# Reading a Nanobody Interface on Ribosomal Protein bS20

Glu40 is the odd one out on this stretch of target. The helices around it are studded with lysines, yet here sits a single acidic side chain, with small Ala37 and greasy Leu36 close by along the same helix. A binder has to satisfy that acid, cover the small nonpolar patch and cope with a great deal of positive charge.

The target is the small ribosomal subunit protein bS20, a basic protein that binds ribosomal RNA. The binder is a nanobody, numbered here sequentially along its chain rather than by an antibody scheme. Nothing was measured in a lab: the structures and the outcomes alike are computer predictions.

Target sequence: MATHRSAEKRDRQNKKRRARNAAVKSQTKTEIKKVLAAVESKDGESSERALKAAVRVIKKAASKGVYHKNNASRKVSRLTRKVAALKKA

Starting nanobody sequence: QVQLVETGGGLVQAGGSLRLSCVASGGTSDVFLMGWFRQAPGKERDFVAGILLNDGTTYYQDSVKGRFTISRDNAKNTVYLQMNSLKPEDTAVYYCKALSLDDYDDDAYDSVWGRGTLVTVSS

This is the structural model for those sequences.
Amino acid sequence: MATHRSAEKRDRQNKKRRARNAAVKSQTKTEIKKVLAAVESKDGESSERALKAAVRVIKKAASKGVYHKNNASRKVSRLTRKVAALKKA
Amino acid sequence: QVQLVETGGGLVQAGGSLRLSCVASGGTSDVFLMGWFRQAPGKERDFVAGILLNDGTTYYQDSVKGRFTISRDNAKNTVYLQMNSLKPEDTAVYYCKALSLDDYDDDAYDSVWGRGTLVTVSS
């Protein structure tokens, strides 16, 4: 049942999953940084574009299990509020 | 934790140039954005320029585009603001600001301000 070949297969799959998850987290952090930078620069148009890109990447990361669903929703909500606050100012 | 020190302010005639420096020290590994703000007497602190430290993308207030250049030296944890064609309207205290992401929560950030450096542009 649980053989040497089964253990090797699980090990290879775990290594691949960890590498993918690290890449997805890195991409997500990059997109979040772009939102924060655009908001700091007071550029509403760039902030909205950056937000859309970040939301897409955050939701994709959640669908892949990299973030919990509730964590992803919180990230989206916080970024959306920062961009919305810029429009009111 | 992170500390910012601005230098390079001073008095200059209109049309002149100054170069501001901002040196970051302390736990700087998570700093992802550094930039400059300025505050003229009686006014709110206003964005001037910023730079993303990972790829060097720059941001400028419209009134300074073409006159000011932000740059970085990552080895020295230093960001520069080259200010050319200075006008009396550029007179302000210039503050460096740094943003860092929280290790626990990558959608939260901390910000730190420098002490400021005075730039006076006389006509």
């Amino acid at each position: 049942m649980a053989t040497h070949r089964s253990a090797e297969k699980r090990d290879r799959q775990n290594k691949k999953r960890r590498a993918r998850n690290a890449a997805v987290k890195s991409q997500t952090k990059t997109e979040i940084k772009k939102v924060l930078a655009a908001v700091e620069s007071k550029d509403g148009e760039s902030s909205e574009r950056a937000l859309k890109a970040a939301v897409r990447v955050i939701k994709k990361a959640a669908s892949k299990g990299v973030y919990h669903k509730n964590n992803a929703s919180r990230k989206v909500s916080r970024l959306t509020r920062k961009v919305a606050a810029l429009k009111k100012a | 934790q992170v500390q910012l020190v601005e230098t390079g302010g001073g008095l200059v005639q209109a049309g002149g140039s100054l170069r501001l420096s901002c040196v970051a020290s302390g736990g700087t590994s998570d700093v992802f954005l550094m930039g400059w703000f300025r505050q003229a007497p009686g006014k709110e602190r206003d964005f001037v320029a910023g730079i993303l430290l990972n790829d060097g993308t720059t941001y400028y207030q419209d009134s300074v585009k073409g006159r000011f250049t932000i740059s970085r030296d990552n080895a020295k944890n230093t960001v520069y603001l080259q200010m050319n064609s200075l006008k009396p309207e550029d007179t302000a205290v210039y503050y460096c600001k740094a943003l860092s992401l929280d290790d626990y929560d990558d959608d939260a950030y901390d910000s730190v301000w420098g002490r400021g450096t005075l730039v006076t542009v006389s006509s």

In the starting model, the nanobody's Phe32 and Leu33 (CDR1) covered Lys33, Leu36, Ala37 and Glu40 of the target. Leu52 and Tyr59 (CDR2) sat over Ala37, and Tyr59 also reached Ser41. From CDR3, Lys97 formed a salt bridge with Glu40, while Asp105, Asp106 and Asp107 faced the target's Arg74, Lys75 and Arg78. Each step below changed the current lead, which was replaced only when a mutation was predicted to do better.

## Step 1: Ser100Met/Tyr109Ala

The predicted effect of Ser100Met/Tyr109Ala on binding was favorable, and the double mutant became the current lead. Both positions are in CDR3. Residue 100 had no steady target contact before or after. Tyr109 had lain against Leu36 and Lys82, whereas Ala109 only grazed Leu36. Elsewhere, the binder's Phe37 and Lys97 now packed against Glu40 and Asp107 against Leu79, while Phe47 left Glu40 and Asp107 lost its salt bridge with Arg74. Removing the bulky ring may have let neighbors settle differently, but the two mutations were not separated.

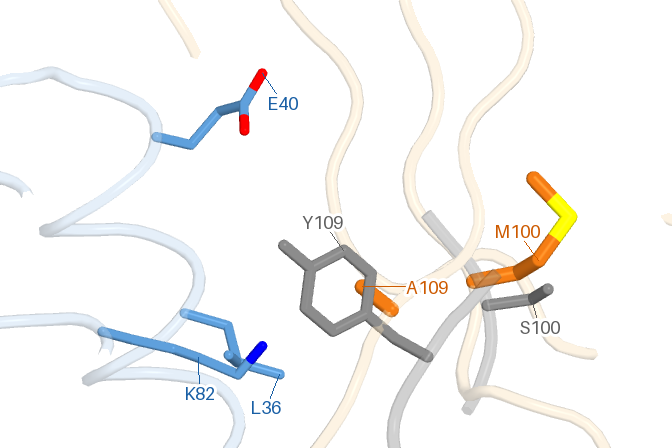
Ser100Met/Tyr109Ala, with the old side chains in gray, the new ones in orange and target residues Leu36, Glu40 and Lys82 in blue. Only one of the repeated predictions is pictured each time, with dashes for its possible hydrogen bonds; the text counts only contacts that most of the models share.

## Step 2: Leu99Met

When Leu99Met is applied, predicted contact with the target should persist essentially unchanged, so the current lead stayed. Leu99, in CDR3, rested against Glu40, and Met99 did the same. Both side chains are nonpolar and similar in size, which probably explains the near tie.

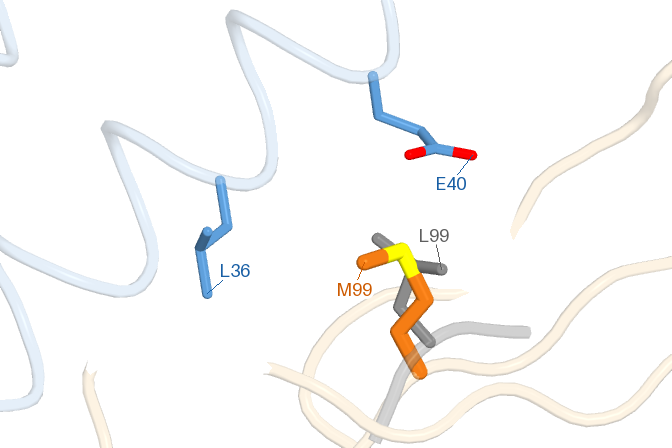
Leu99Met beside target residues Leu36 and Glu40.

## Step 3: Phe32Tyr/Leu33Gln

Compared with the current lead, Phe32Tyr/Leu33Gln was predicted to reduce affinity for the target by a large margin, and it was dropped. In CDR1, Phe32 had covered Lys33 and Leu36, and Leu33 had covered Ala37 and Glu40. The model could not place the double mutant reliably, so its new contacts cannot be read. Both mutations add polarity where the binder had been greasy, a plausible cause, though the pair does not show which one mattered more.

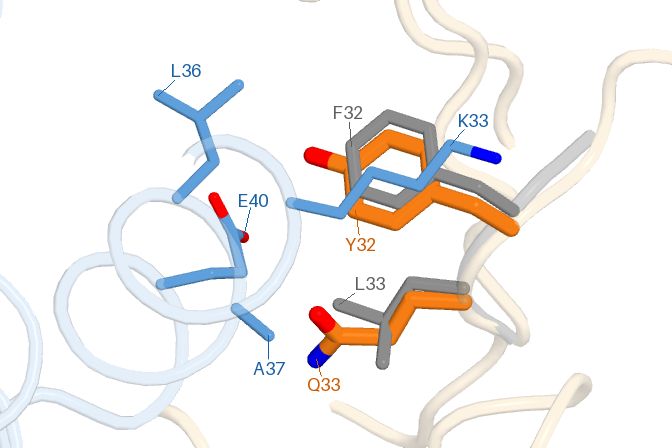
Phe32Tyr/Leu33Gln near target residues Lys33, Leu36, Ala37 and Glu40.

## Step 4: Asp107Thr

The predicted effect of Asp107Thr on binding was favorable, and it joined the current lead. Asp107, in CDR3, had packed against Lys75, Arg78 and Leu79 and formed a salt bridge with Arg78. Thr107 kept Lys75 and Leu79 but gave up Arg78. Meanwhile the binder's Asp105 packed more closely on that arginine. With Asp105 still there to answer the positive charge, a second acid was perhaps dispensable.

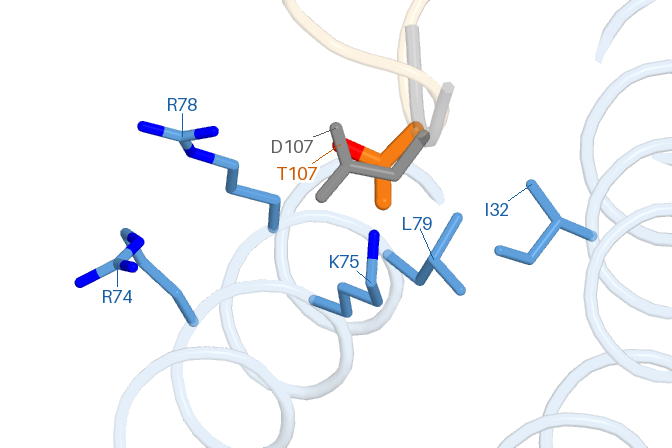
Asp107Thr among target residues Ile32, Arg74, Lys75, Arg78 and Leu79.

## Step 5: Leu33Tyr

When Leu33Tyr is applied, predicted contact with the target should strengthen, and this mutation too was carried into the current lead. In CDR1, Leu33 had packed on Ala37 and Glu40. Tyr33 kept both and added a hydrogen bond to Ser41. Around it, Phe47 gained contact with Lys42, Leu52 with Lys34 and Leu101 with Lys29. Tyrosine pairs a broad aromatic face with a polar hydroxyl, which probably suits a spot where small, nonpolar and polar target groups meet.

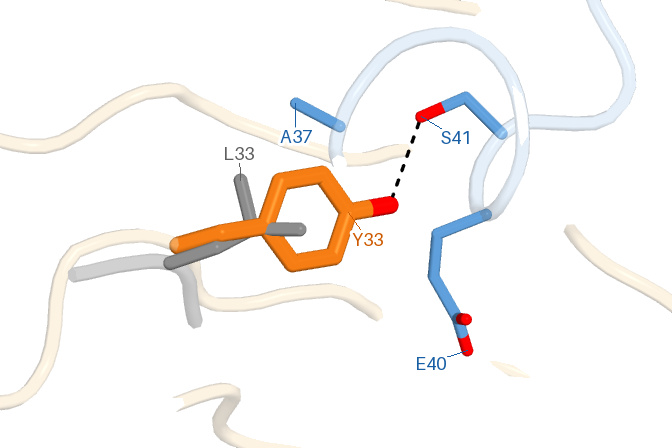
Leu33Tyr with target residues Ala37, Glu40 and Ser41.

## Step 6: Leu99Asn

Compared with the current lead, Leu99Asn was predicted to roughly preserve affinity for the target, so nothing was carried forward. Leu99 had packed on Glu40; Asn99 formed a hydrogen bond to it instead. One kind of contact seems to have stood in for the other, since Glu40 can take part in both.

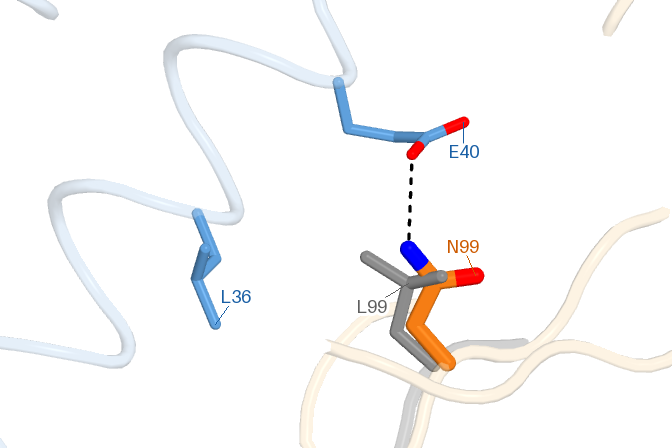
Leu99Asn with target residues Leu36 and Glu40.

## Step 7: Ala109Val

The predicted effect of Ala109Val on binding was about neutral, and the current lead kept its alanine. Ala109, in CDR3, only skimmed Leu36, while the larger Val109 packed against it properly. Nonpolar against nonpolar is sound chemistry, but the extra contact brought no clear predicted gain, and the contacts do not say why.

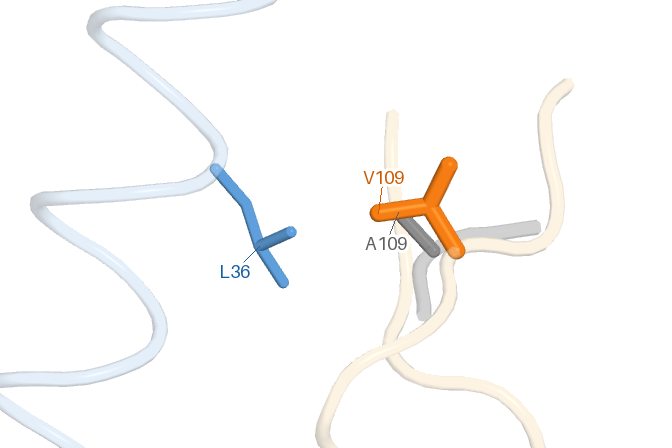
Ala109Val facing target residue Leu36.

## Step 8: Tyr33Glu

When Tyr33Glu is applied, predicted contact with the target should weaken, so the current lead kept Tyr33. Glu33 still touched Ala37 but lost the hydrogen bond to Ser41 and placed a negative charge near Glu40. Phe47 exchanged Lys42 for Glu40, Leu52 lost Lys34, and Lys97 no longer packed on Glu40. Repulsion between the two acids is the likely reason.

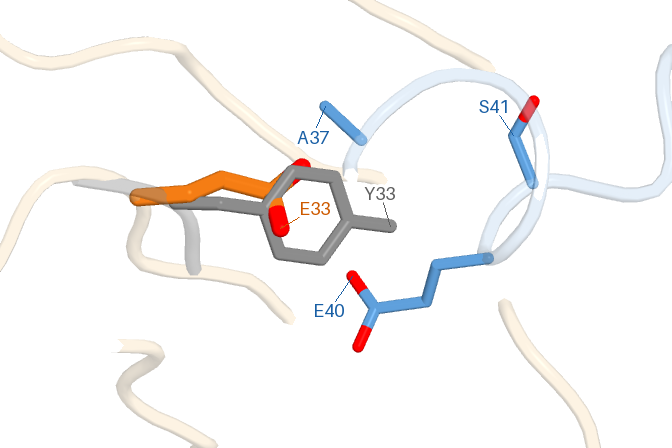
Tyr33Glu close to target residues Ala37, Glu40 and Ser41.

## Step 9: Tyr59Leu/Asp105Glu

Compared with the current lead, Tyr59Leu/Asp105Glu was predicted to reduce affinity for the target by a large margin, and it was rejected. Tyr59, in CDR2, had spread over Ala37, Ala38, Ser41 and Asp43; Leu59 held on to Ser41 alone. In CDR3, Glu105 kept both the packing and the salt bridge that Asp105 had made with Arg78. The contacts therefore point toward the lost tyrosine, but the mutations were not tested apart.

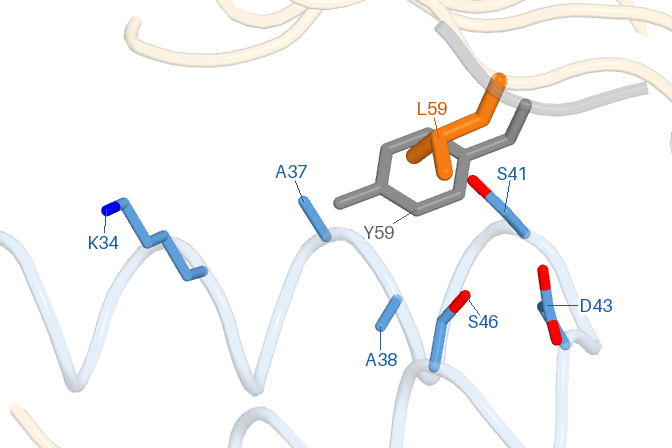
The Tyr59Leu half of the pair, with target residues Lys34, Ala37, Ala38, Ser41, Asp43 and Ser46.

## Step 10: Tyr33Gln/Leu52Asp

The predicted effect of Tyr33Gln/Leu52Asp on binding was detrimental, and the current lead stood. Gln33 stayed on Ala37 and Glu40, kept the hydrogen bond to Ser41 and gained one from its side chain to the backbone of Ala37. In CDR2, Leu52 had packed on Lys34 and Ala37, but Asp52 scarcely reached either. Phe32 picked up Ala37, while Tyr59 lost it and Leu101 lost Lys29. Trading a greasy side chain for a short charged one beside Ala37 may have hurt, though the pair leaves the blame shared.

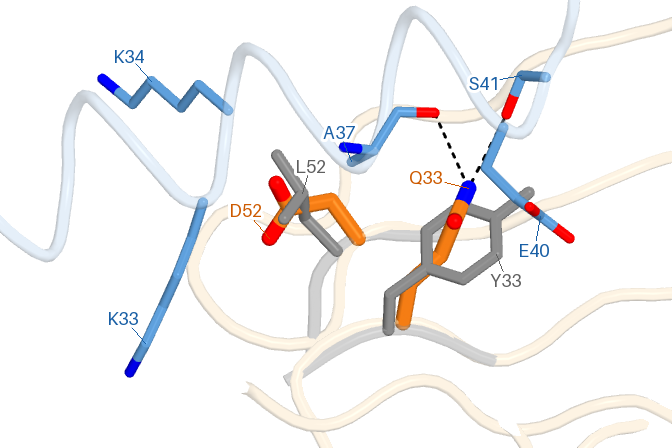
Tyr33Gln/Leu52Asp with target residues Lys33, Lys34, Ala37, Glu40 and Ser41.

## Step 11: Ala108Ser

When Ala108Ser is applied, predicted contact with the target should persist much as it was, and the current lead did not change. Residue 108, in CDR3, lies at the fringe of the interface. Both alanine and serine just brushed Leu36 and Lys82. They are similar in size, and with so little contact the added hydroxyl had little to act on.

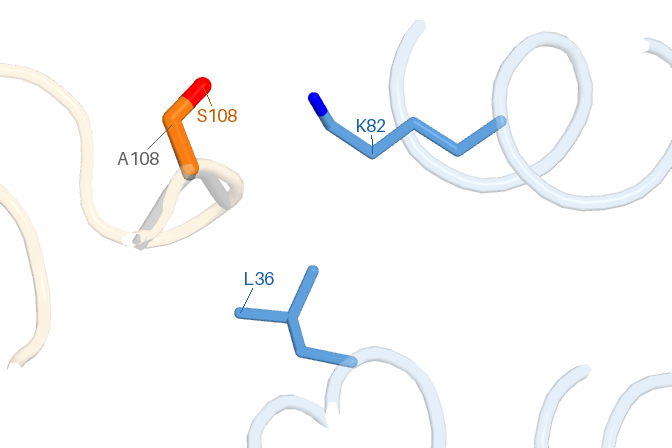
Ala108Ser near target residues Leu36 and Lys82.

## Step 12: Asp55Glu

Compared with the current lead, Asp55Glu was predicted to preserve affinity for the target, more or less, and it was not adopted. Asp55, in CDR2, came only loosely near Lys34. The longer Glu55 packed on that lysine and formed a salt bridge with it. Opposite charges suit each other, yet no clear gain was predicted, and the contacts alone do not explain that.

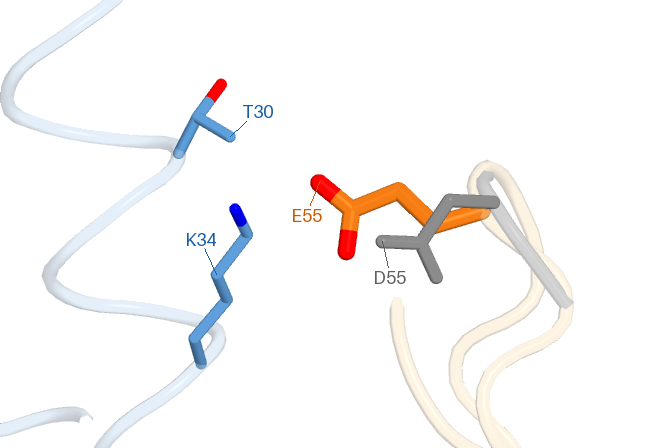
Asp55Glu with target residues Thr30 and Lys34.

## Step 13: Asp110Glu

The predicted effect of Asp110Glu on binding was close to neutral, and the current lead stayed as it was. Neither Asp110 nor Glu110, in CDR3, held a steady contact with the target. The one listed change was indirect: Leu101 lost its packing on Lys29. A same-charge swap away from the surface would be expected to matter little.

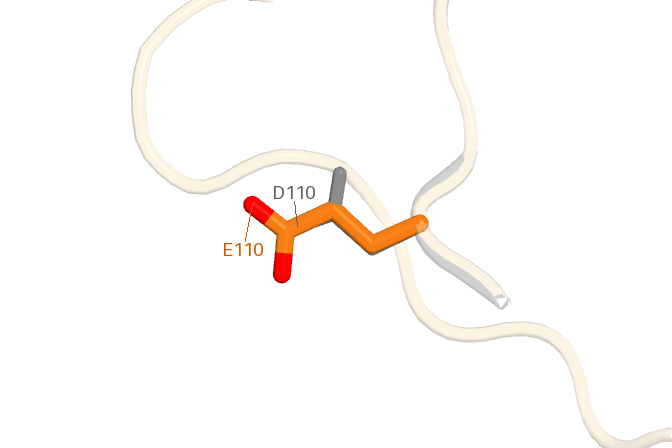
Asp110Glu, with no target residue close enough to be drawn.

## Step 14: Ala108Val

When Ala108Val is applied, predicted contact with the target should hold at about the same strength, so Ala108 remained in the current lead. Val108 touched Leu36 and Lys82 as lightly as alanine had. Asp105 lost its packing on Arg78, without a clear predicted cost. The added nonpolar bulk apparently found no new surface to cover.

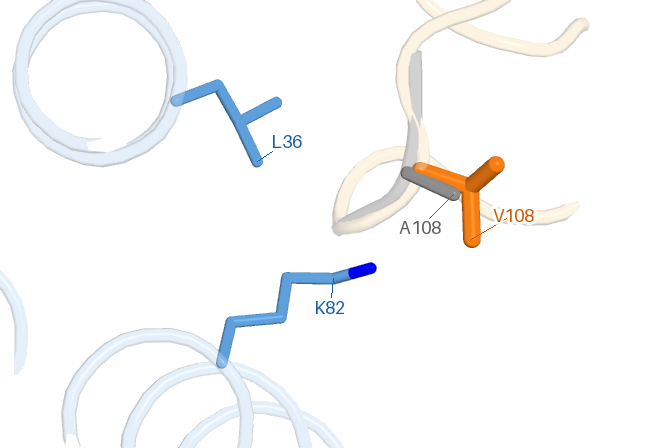
Ala108Val near target residues Leu36 and Lys82.

## Step 15: Asp106Pro

Compared with the current lead, Asp106Pro was predicted to leave affinity for the target about the same, and it was not carried forward. Asp106, in CDR3, had formed a salt bridge with Lys75. Pro106 has no charge and made only passing contact with Ile32 and Lys75. That salt bridge may contribute little to the predicted binding.

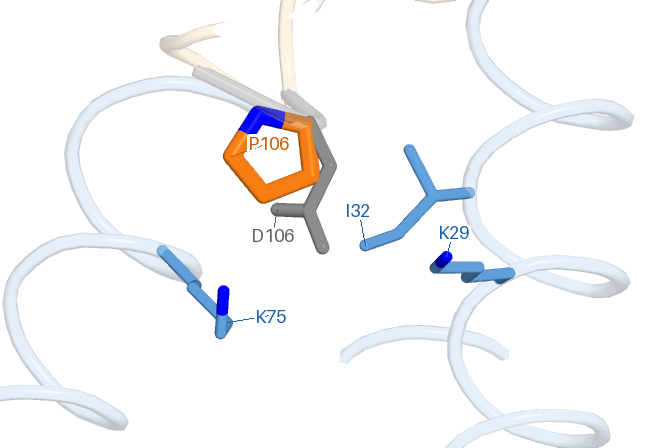
Asp106Pro with target residues Lys29, Ile32 and Lys75.

## Step 16: Tyr33Arg

The predicted effect of Tyr33Arg on binding was detrimental, and the current lead kept its tyrosine. On paper, Arg33 looked well connected: it packed on Ala37 and Glu40, kept the hydrogen bond to Ser41, added one from its side chain to the backbone of Ala37 and formed a salt bridge with Glu40. But Phe47 lost Lys42, Leu52 lost Lys34 and Leu101 lost Lys29. Another positive charge in a lysine-rich site is a likely drawback.

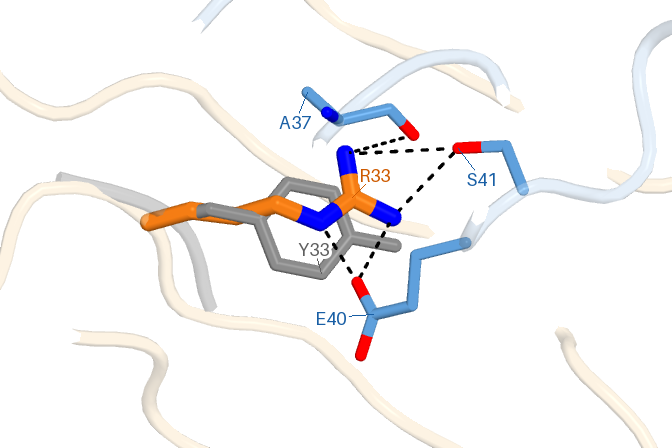
Tyr33Arg with target residues Ala37, Glu40 and Ser41.

## The final design

The best design overall was the lead from step 5, carrying Leu33Tyr, Ser100Met, Asp107Thr and Tyr109Ala. It was predicted to bind far better than the starting nanobody, with a confidently modelled interface.

Final nanobody sequence: QVQLVETGGGLVQAGGSLRLSCVASGGTSDVFYMGWFRQAPGKERDFVAGILLNDGTTYYQDSVKGRFTISRDNAKNTVYLQMNSLKPEDTAVYYCKALMLDDYDDTAADSVWGRGTLVTVSS

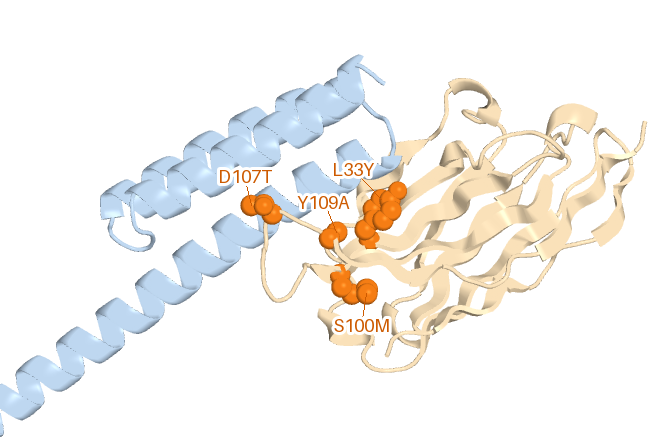
The whole final complex, with the target in pale blue, the nanobody in pale orange and the side chains that differ from the start as orange spheres.

## What this target wants from a binder

The predictions favor an aromatic and greasy center over Leu36, Ala37 and Ser41. Position 33 gave the clearest lesson: tyrosine did better than leucine, glutamate and arginine, each compared singly, and glutamine also fell short, though alongside Leu52Asp. Phe32, Tyr59 and Leu52 look worth keeping, as aromatic, aromatic and nonpolar side chains respectively. The evidence for all three comes from paired mutations, so it is suggestive rather than firm.

Glu40 is best met by a positive charge from Lys97, a contact kept in the final model though never tested by mutation. Position 99, beside it, accepted leucine, methionine or asparagine about equally. An acid at position 33 is best avoided.

Toward Arg78, one acid at position 105 appears to be enough, and threonine was favored over aspartate at position 107. The salt bridge from position 106 looked expendable, and a new one from position 55 brought no clear benefit. At position 109, alanine and valine were about equal; the original tyrosine belonged to a weaker design, but it was replaced together with Ser100. Positions 108 and 110 tolerated the small changes tested.

The broader lesson is to count more than contacts. Arg33 gained a salt bridge and was still predicted to bind worse, while Thr107 lost one and was predicted to bind better. On this basic surface, the predictions favor a well-fitted tyrosine and a few well-placed charges over charge added wherever it will reach.